The target is a KARI N-terminal Rossmann domain-containing protein from Methanomicrobium.

Target sequence: MINRDVLSDYFAQNCGGRIAGVIGYGAEGAVCAECLRGAGINAVVGVRPGPSWERASTAGFEVYFISDAVAMSDIVLITHPPAIFEAIFPRFVRPFLRAGQELWFLDSNCLLLLHPDCPRRDEFALPEGVKIRIVGTDDFC

Starting nanobody, numbered sequentially along the chain: QVQLVETGGGLVQPGGSLRLSCTASGFTLSDYWMTWYRQAPGKQRELVAVILSDDGYTNYTDSVRGRFTISRDNTKNMVYLQMNSLKPEDTAVYYCNVDGSGSWGQGTQVTVSS

In silico complex, binder last:
Amino acid sequence: MINRDVLSDYFAQNCGGRIAGVIGYGAEGAVCAECLRGAGINAVVGVRPGPSWERASTAGFEVYFISDAVAMSDIVLITHPPAIFEAIFPRFVRPFLRAGQELWFLDSNCLLLLHPDCPRRDEFALPEGVKIRIVGTDDFC
Amino acid sequence: QVQLVETGGGLVQPGGSLRLSCTASGFTLSDYWMTWYRQAPGKQRELVAVILSDDGYTNYTDSVRGRFTISRDNTKNMVYLQMNSLKPEDTAVYYCNVDGSGSWGQGTQVTVSS
Repeated sequence: MINRDVLSDYFAQNCGGRIAGVIGYGAEGAVCAECLRGAGINAVVGVRPGPSWERASTAGFEVYFISDAVAMSDIVLITHPPAIFEAIFPRFVRPFLRAGQELWFLDSNCLLLLHPDCPRRDEFALPEGVKIRIVGTDDFC
Repeated sequence: QVQLVETGGGLVQPGGSLRLSCTASGFTLSDYWMTWYRQAPGKQRELVAVILSDDGYTNYTDSVRGRFTISRDNTKNMVYLQMNSLKPEDTAVYYCNVDGSGSWGQGTQVTVSS
């Protein structure tokens, strides 16, 4: 995980004026949400009802079902490791993406599933107009 | 409060099998995404398996695919990890977790050694 101060600066430089949807609220998701808030970014949390929902709500974030957080956000930040991303993306993320959104990843290994040569590419194909970024980098993929 | 208890670990020879169990206080496990993570000494905790609440879809990290099976028994409110063809690199403390929550139990030790 990137240093918190570095991450907050990164978010301040790259997210301003937009809604960031933090998908997942484990250790990495919580840090991202806190750093977004610390950077003055309007951040919402997308999770299933349960302990993650309770923790995020207690921490003062607006919490939504994953699909709602995806639909309302300008930046969709995936905080899960690849195997969870693989499980949830076709079900709760991809159907709710729209043109103009940015899809951001903490774990660059998630991008292996998005590669055009991936056997499951139809399940992971992005809508046109969605840009991809790895957190901590200067350019879109 | 969510309290998770892992059991079923032990010492086993390479090629052997173990079944881990996870129970939780105060809620129905089948309503939630459940995961197994593991942590070997000096390493970061890593995802092993996930089972989704919605349709029971399962997924695994590549190093265990085909050898480990996550499942649940709704009548007993339990989640399991069946580990077959165990290898020395599977040696770790194993934790179950709810929907990637920040709370971890004590875990259960699995040691694969000849």

Every structure and binding effect here comes from computation, not from measurement.

We begin in the binder's CDR3 with G102D, where Gly102 only grazes the target's Arg55. Engineered into the starting design, the mutation is predicted to tighten binding. Asp102 lies against Arg55 and forms a salt bridge with it, so the likely gain is a negative charge placed beside a positive one, where glycine had no side chain to offer. This variant becomes the incumbent, our best design so far.

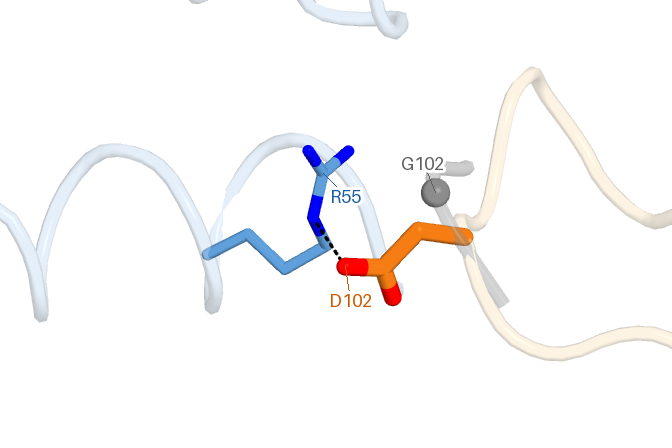
G102D beside the target's Arg55, with the old residue in gray, the new side chain in orange and target residues in blue. Each close-up shows one of several predicted models, with close polar atoms joined by dashes; the text goes by what most predictions agree on, which may be fewer bonds.

Next comes D54I in CDR2, where the binder's Asp54 forms a salt bridge with the target's Arg48. D54I makes predicted binding much weaker, and the variant cannot be placed on the target with any confidence. Isoleucine has no charge to pair with the arginine, which suggests that this salt bridge is an important anchor. We keep Asp54.

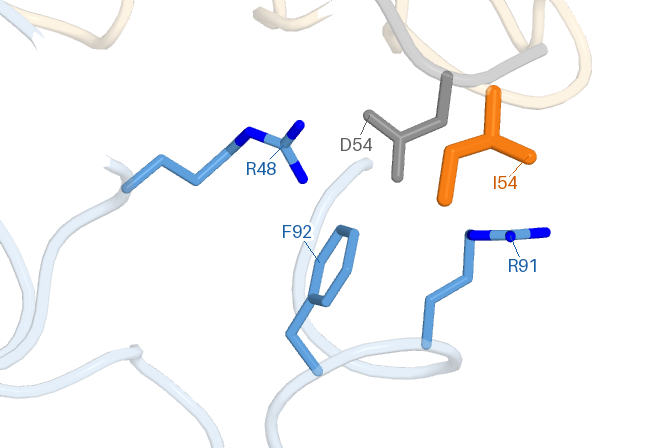
D54I with the target's Arg48, Arg91 and Phe92.

Back in CDR3, S101D replaces a serine that rests against the target's Pro51. The variant's modelled grip on the target tightens greatly. Asp101 still rests on Pro51, and the backbone of the binder's Asp99 loses a hydrogen bond to the target's Ser52, so the contacts don't explain the gain. Extra negative charge near the target's Arg55 may help, though Asp101 forms no salt bridge in this model. S101D joins the incumbent.

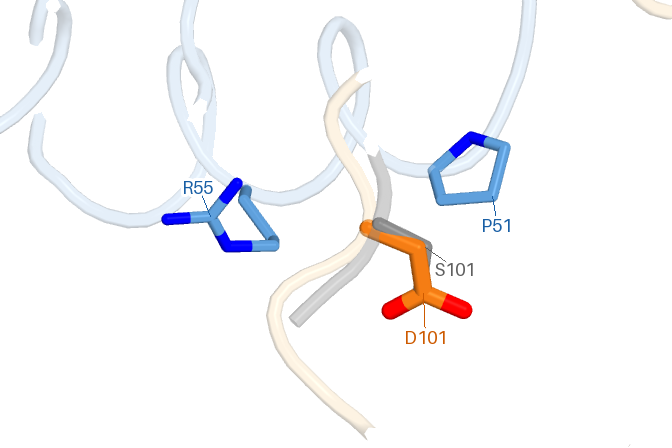
S101D with the target's Pro51 and Arg55.

D99S/D102Y changes the same loop. In the incumbent, Asp99 hydrogen-bonds to the target's His80, and Asp102 has its salt bridge to Arg55. With both mutations applied, predicted binding is sharply reduced. No reliable binding geometry emerges. Stripping acidic groups from a loop that faces an arginine is a plausible cause, as is the bulk of tyrosine, but we can't divide the blame. Neither mutation is kept.

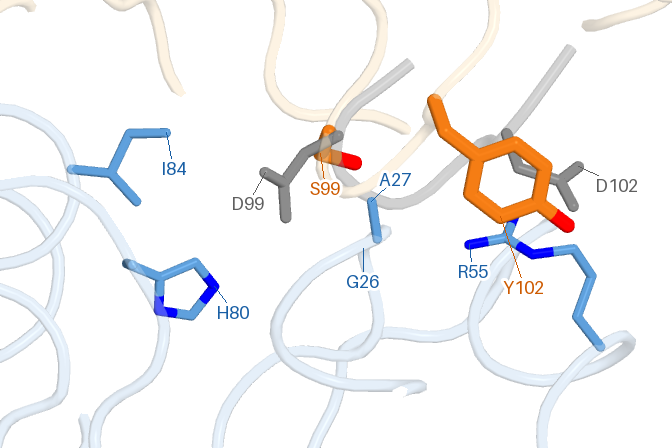
D99S/D102Y with the target's Gly26, Ala27, Arg55, His80 and Ile84.

Now take Y32M/G100R. The binder's Tyr32, in CDR1, lies against the target's Gly50 and Pro51, while Gly100 in CDR3 hydrogen-bonds through its backbone to Arg55. Engineered into the incumbent, the pair is computed to loosen binding greatly, and the model settles on no convincing complex. Arg100 would bring a long, positive side chain into the neighbourhood of a target arginine, though the loss of the ring at 32 could also matter. The incumbent stands.

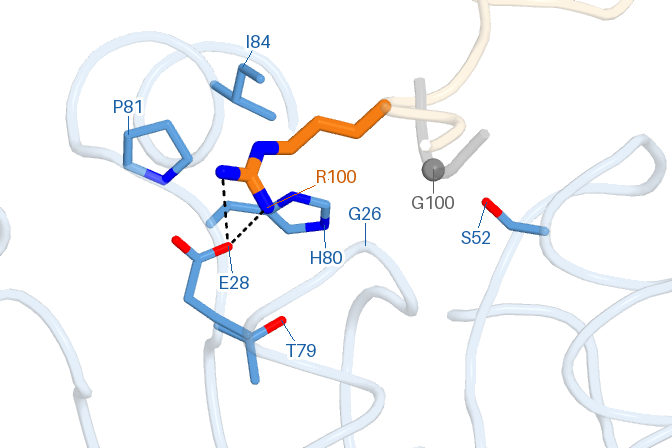
G100R with surrounding target residues, including Gly26, Glu28, Ser52 and His80.

D99M replaces only the CDR3 aspartate that hydrogen-bonds to the target's His80. It makes predicted binding much weaker. Met99 finds a hydrophobic contact with the target's Ile84, but the bond to His80 is gone. In CDR1, Tyr32 also comes off the target's Pro51, and Trp33 off Ile66. Apparently the new contact does not pay for leaving the histidine without its partner, and this variant is set aside.

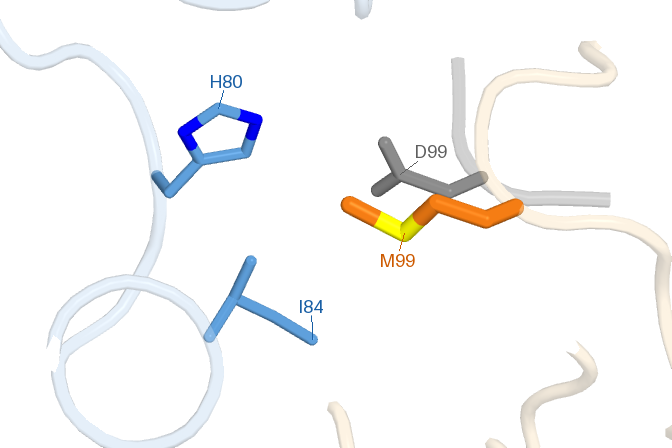
D99M with the target's His80 and Ile84.

D99M/G100D combines that mutation with a change next door. Again we start from Asp99 bonded to the target's His80, and the Gly100 backbone bonded to Arg55. The grip of this variant is predicted to tighten. Met99 lies on Ile84 as before, but now Asp100 takes over the hydrogen bond to His80, fits against the target's Gly24 and keeps the backbone bond to Arg55.

Elsewhere, the binder's Asp101 gains a salt bridge to Arg55, and Trp33 gains contacts with the target's Ala87 and Arg91 while leaving Ile66. Tyr32 and Val98 draw away from the target's Pro51. Since D99M alone does badly, G100D is what rescues it, probably by supplying the acid for His80 from a new position. We haven't seen G100D alone, so the methionine's own worth is uncertain. Both mutations enter the incumbent.

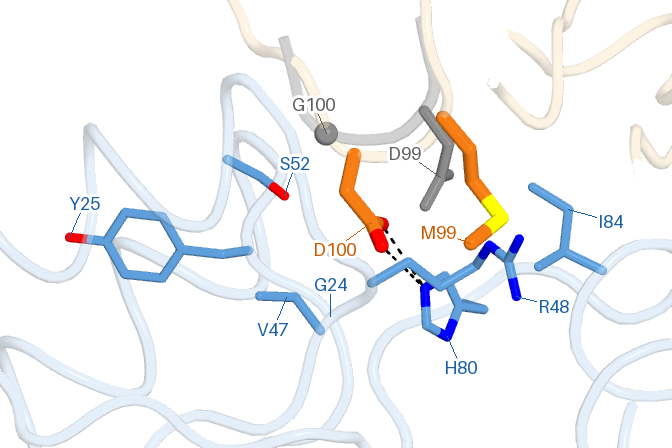
D99M/G100D with nearby target residues, including Gly24, Tyr25, His80 and Ile84.

D100Y replaces that new aspartate, with its contacts to the target's Gly24, Arg55 and His80. With D100Y applied, binding is expected to be greatly reduced. Yet Tyr100 keeps both hydrogen bonds and spreads onto the target's Tyr25, Gly26 and His80. The binder's Val98 returns to Pro51, and Asp102 is salt-bridged to Arg55.

The losses lie farther off, as the binder's Trp33 leaves Ala87 and Arg91, and its framework residue Leu47 leaves Ala83. The large ring may shift the nanobody away from that target helix, and it also lacks aspartate's charge. More local contact need not mean a better design, and Asp100 stays.

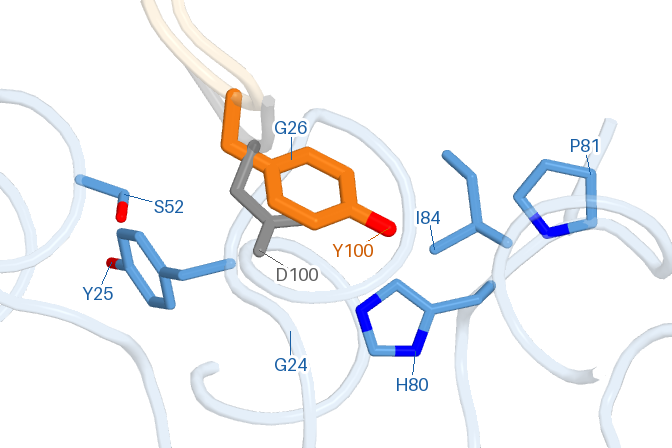
D100Y with nearby target residues, including Gly24, Tyr25, Gly26 and His80.

We move to CDR2 for L52Y. The binder's Leu52 sits against the target's Ala87 and Arg91. Engineered into the incumbent, the mutation loosens modelled binding considerably. Tyr52 keeps Ala87 and adds a hydrogen bond to the backbone of the target's Ala83, but it gives up Arg91, and the binder's Trp33 again loses Ala87 and Arg91. Leucine seems to be the size that lets both binder residues lie against this helix, so it remains.

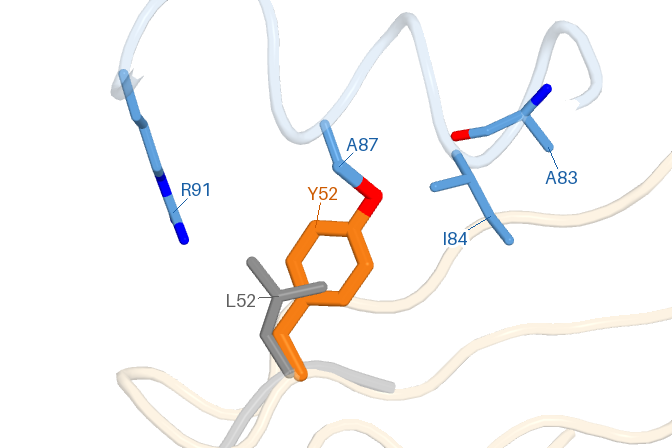
L52Y with the target's Ala83, Ile84, Ala87 and Arg91.

W33Y/S53E involves that tryptophan directly. Trp33 in CDR1 spans the target's Arg48, Ala87, Ile88, Arg91 and Phe92, and Ser53 in CDR2 hydrogen-bonds to Arg48. The pair makes computed binding much weaker, leaving no trustworthy model of the complex. Tyrosine may be too small to cover what tryptophan covers, and glutamate, despite its suitable charge, may be too long for the serine's place. Either could be responsible, and both are dropped.

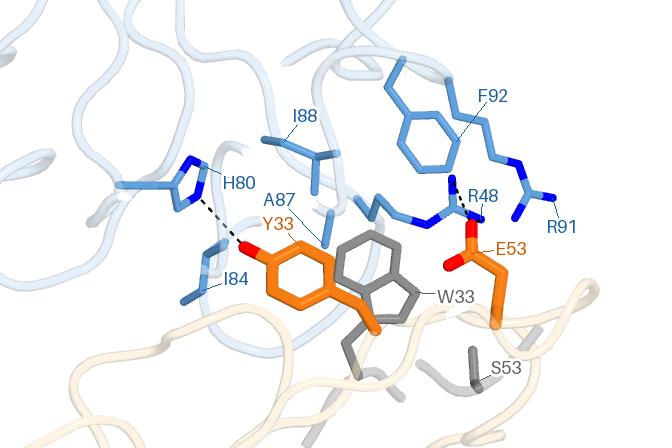
W33Y/S53E with nearby target residues, including Arg48, Ile88, Arg91 and Phe92.

In Y32Q/D100E, the binder's Tyr32 starts out only brushing the target's Pro49, Gly50 and Pro51, while Asp100 holds Gly24, Arg55 and His80. The predicted grip of this variant loosens. Gln32 is just as peripheral as the tyrosine. Glu100 keeps the aspartate's contacts, extends onto the target's Tyr25 and Gly26, and hydrogen-bonds to the Tyr25 backbone. The binder's Asp31 gains a backbone bond to Arg48, and Val98 and Asp102 settle against Pro51 and Arg55 respectively.

But just as with Tyr100, the binder's Trp33 and Leu47 lose their contacts with Ala87, Arg91 and Ala83. That resemblance hints that extra length at 100 is a problem even with the charge retained, although Y32Q may contribute. The incumbent is unchanged.

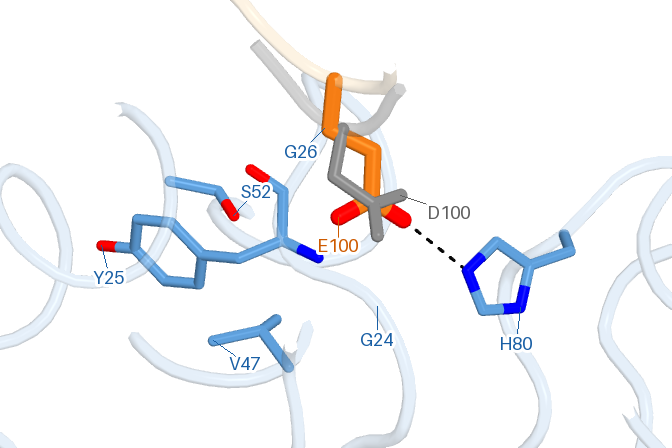
D100E with nearby target residues, including Gly24, Tyr25, Gly26 and His80.

V50R takes us to CDR2, where the binder's Val50 touches the target's Ile84. With V50R applied, binding is presumably much reduced, as the prediction ranks it far lower and yields no dependable placement. A long, charged side chain is probably hard to accommodate against this hydrophobic spot. Val50 is retained.

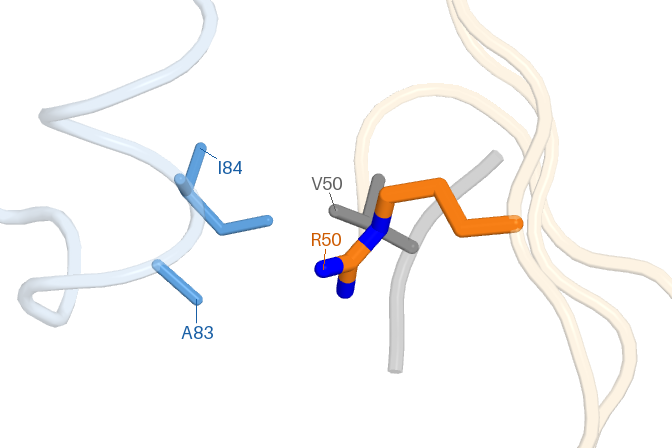
V50R with the target's Ala83 and Ile84.

D100T returns to the CDR3 aspartate that meets the target's Gly24, Arg55 and His80. Engineered into the incumbent, it is predicted to loosen binding greatly, and how the variant would sit is unresolved. Threonine is compact, so excess length can't be the explanation here. It is uncharged and branches close to the backbone, and either feature might spoil the fit. Taken together, the variants at 100 suggest that both charge and shape count, and we keep the aspartate.

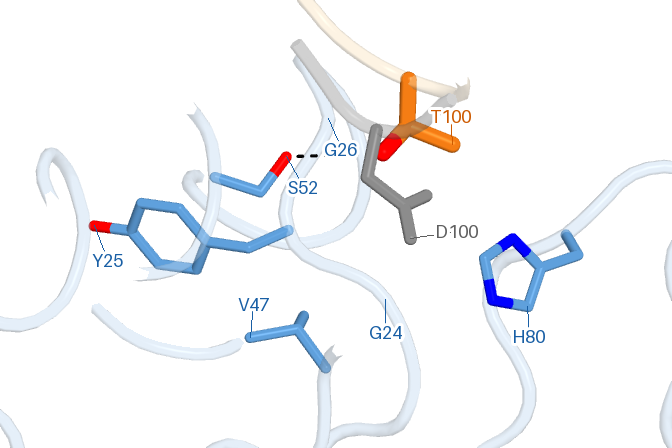
D100T with nearby target residues, including Gly24, Tyr25, Ser52 and His80.

V50D/Y57G alters CDR2 where Val50 meets the target's Ile84 and Tyr57 meets Ala87. It makes predicted binding much weaker, with no credible bound arrangement. Aspartate would press a charge against a hydrophobic side chain, and glycine would remove the ring that covers Ala87. Both are plausible costs, which this variant can't separate, and neither mutation goes forward.

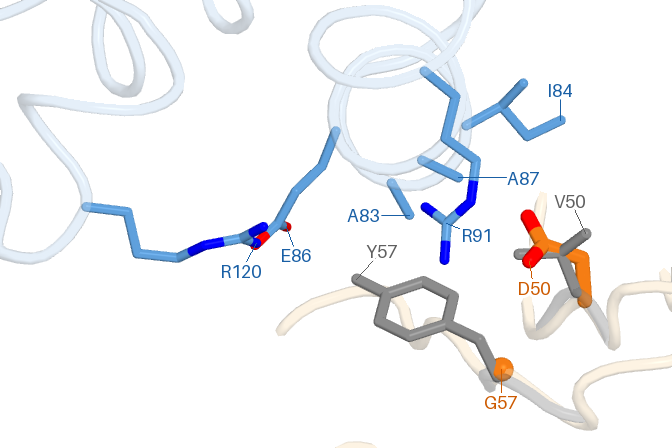
V50D/Y57G laid onto the earlier design's pose, with target residues including Ile84, Glu86, Ala87 and Arg91.

Now consider V50I/D102S. The binder's Val50 contacts the target's Ile84, and Asp102, in the present incumbent, rests against Ala27. The modelled grip of this variant neither tightens nor loosens appreciably. Ile50 keeps the contact with Ile84, and Ser102 hydrogen-bonds to the target's Arg55. Unless opposing effects cancel, position 50 accepts a slightly larger hydrophobic residue, and the charge at 102 matters less now that Asp101 pairs with Arg55. With no clear gain, the incumbent stays.

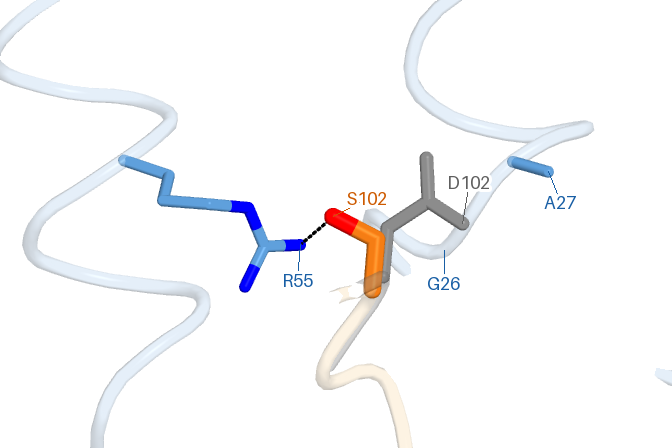
D102S with the target's Gly26, Ala27 and Arg55.

S53K/D55G changes the polar part of CDR2. The binder's Ser53 hydrogen-bonds to the target's Arg48, and its Asp55 forms a salt bridge with the target's Arg91. With these mutations applied, computed binding is greatly reduced, and no clear binding mode is found. Lysine would put a positive charge beside one arginine while glycine removes the partner of the other. Both seem unfavorable, though their shares are unknown, and the pair is discarded.

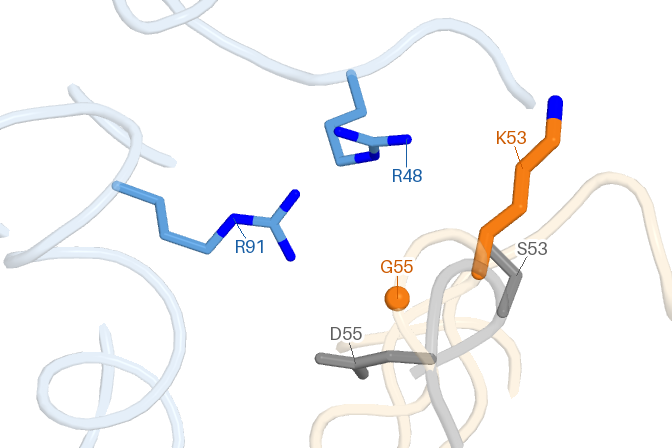
S53K/D55G with the target's Arg48 and Arg91.

Y32W enlarges the CDR1 tyrosine that skims the target's Pro49, Gly50 and Pro51. Engineered into the incumbent, the mutation is expected to loosen binding. Trp32 sits more firmly on Pro49 and Gly50, but its neighbour Trp33 loses the target's Ala87 and Arg91. A better contact at the edge seems to come at the expense of a more central one, so Tyr32 stays.

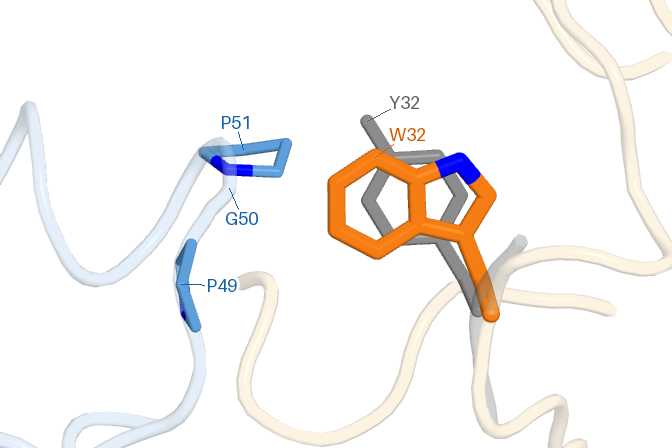
Y32W with the target's Pro49, Gly50 and Pro51.

The best design overall is therefore the one reached with D99M/G100D, carrying D99M/G100D/S101D/G102D relative to the start. All its mutations lie in CDR3, its interface is modelled with confidence, and it is predicted to bind far better than the starting nanobody.

Final sequence: QVQLVETGGGLVQPGGSLRLSCTASGFTLSDYWMTWYRQAPGKQRELVAVILSDDGYTNYTDSVRGRFTISRDNTKNMVYLQMNSLKPEDTAVYYCNVMDDDSWGQGTQVTVSS

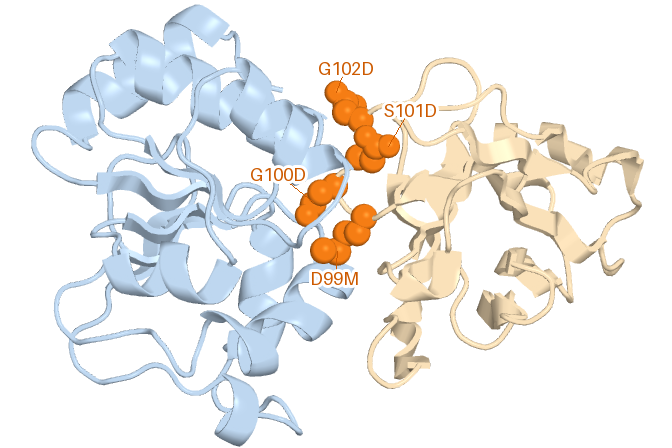
The whole final complex, with the target in pale blue, the binder in pale orange and the side chains that differ from the start as orange spheres.

So what does this target want from a binder? The predictions favor acidic partners for its arginines: the binder's Asp54 for Arg48, supported by Ser53, its Asp55 for Arg91, and its Asp101 for Arg55. They favor a short acid for the target's His80, best supplied by Asp100, with Met99 beside it lying on Ile84. Position 102 appears more forgiving, with aspartate or serine both workable once the rest of that loop is in place.

Along the target's surface from Ala83 to Phe92, the predictions favor closely fitted hydrophobic side chains on the binder: tryptophan at 33, leucine at 47 and 52, valine or isoleucine at 50, and tyrosine at 57, with Asn59 hydrogen-bonding to the target's Ala83 and Glu86. Some of these were never varied alone, or at all, so their case rests largely on the modelled contacts.

The predictions argue against a charge at binder position 50, against positive side chains near the target's arginines, and against removing the acid that serves Arg48 or His80 without replacing it. They also disfavor larger side chains than Tyr32, Leu52 and Asp100, which add contacts locally but tend to draw the binder's Trp33 away from the target's Ala87 and Arg91.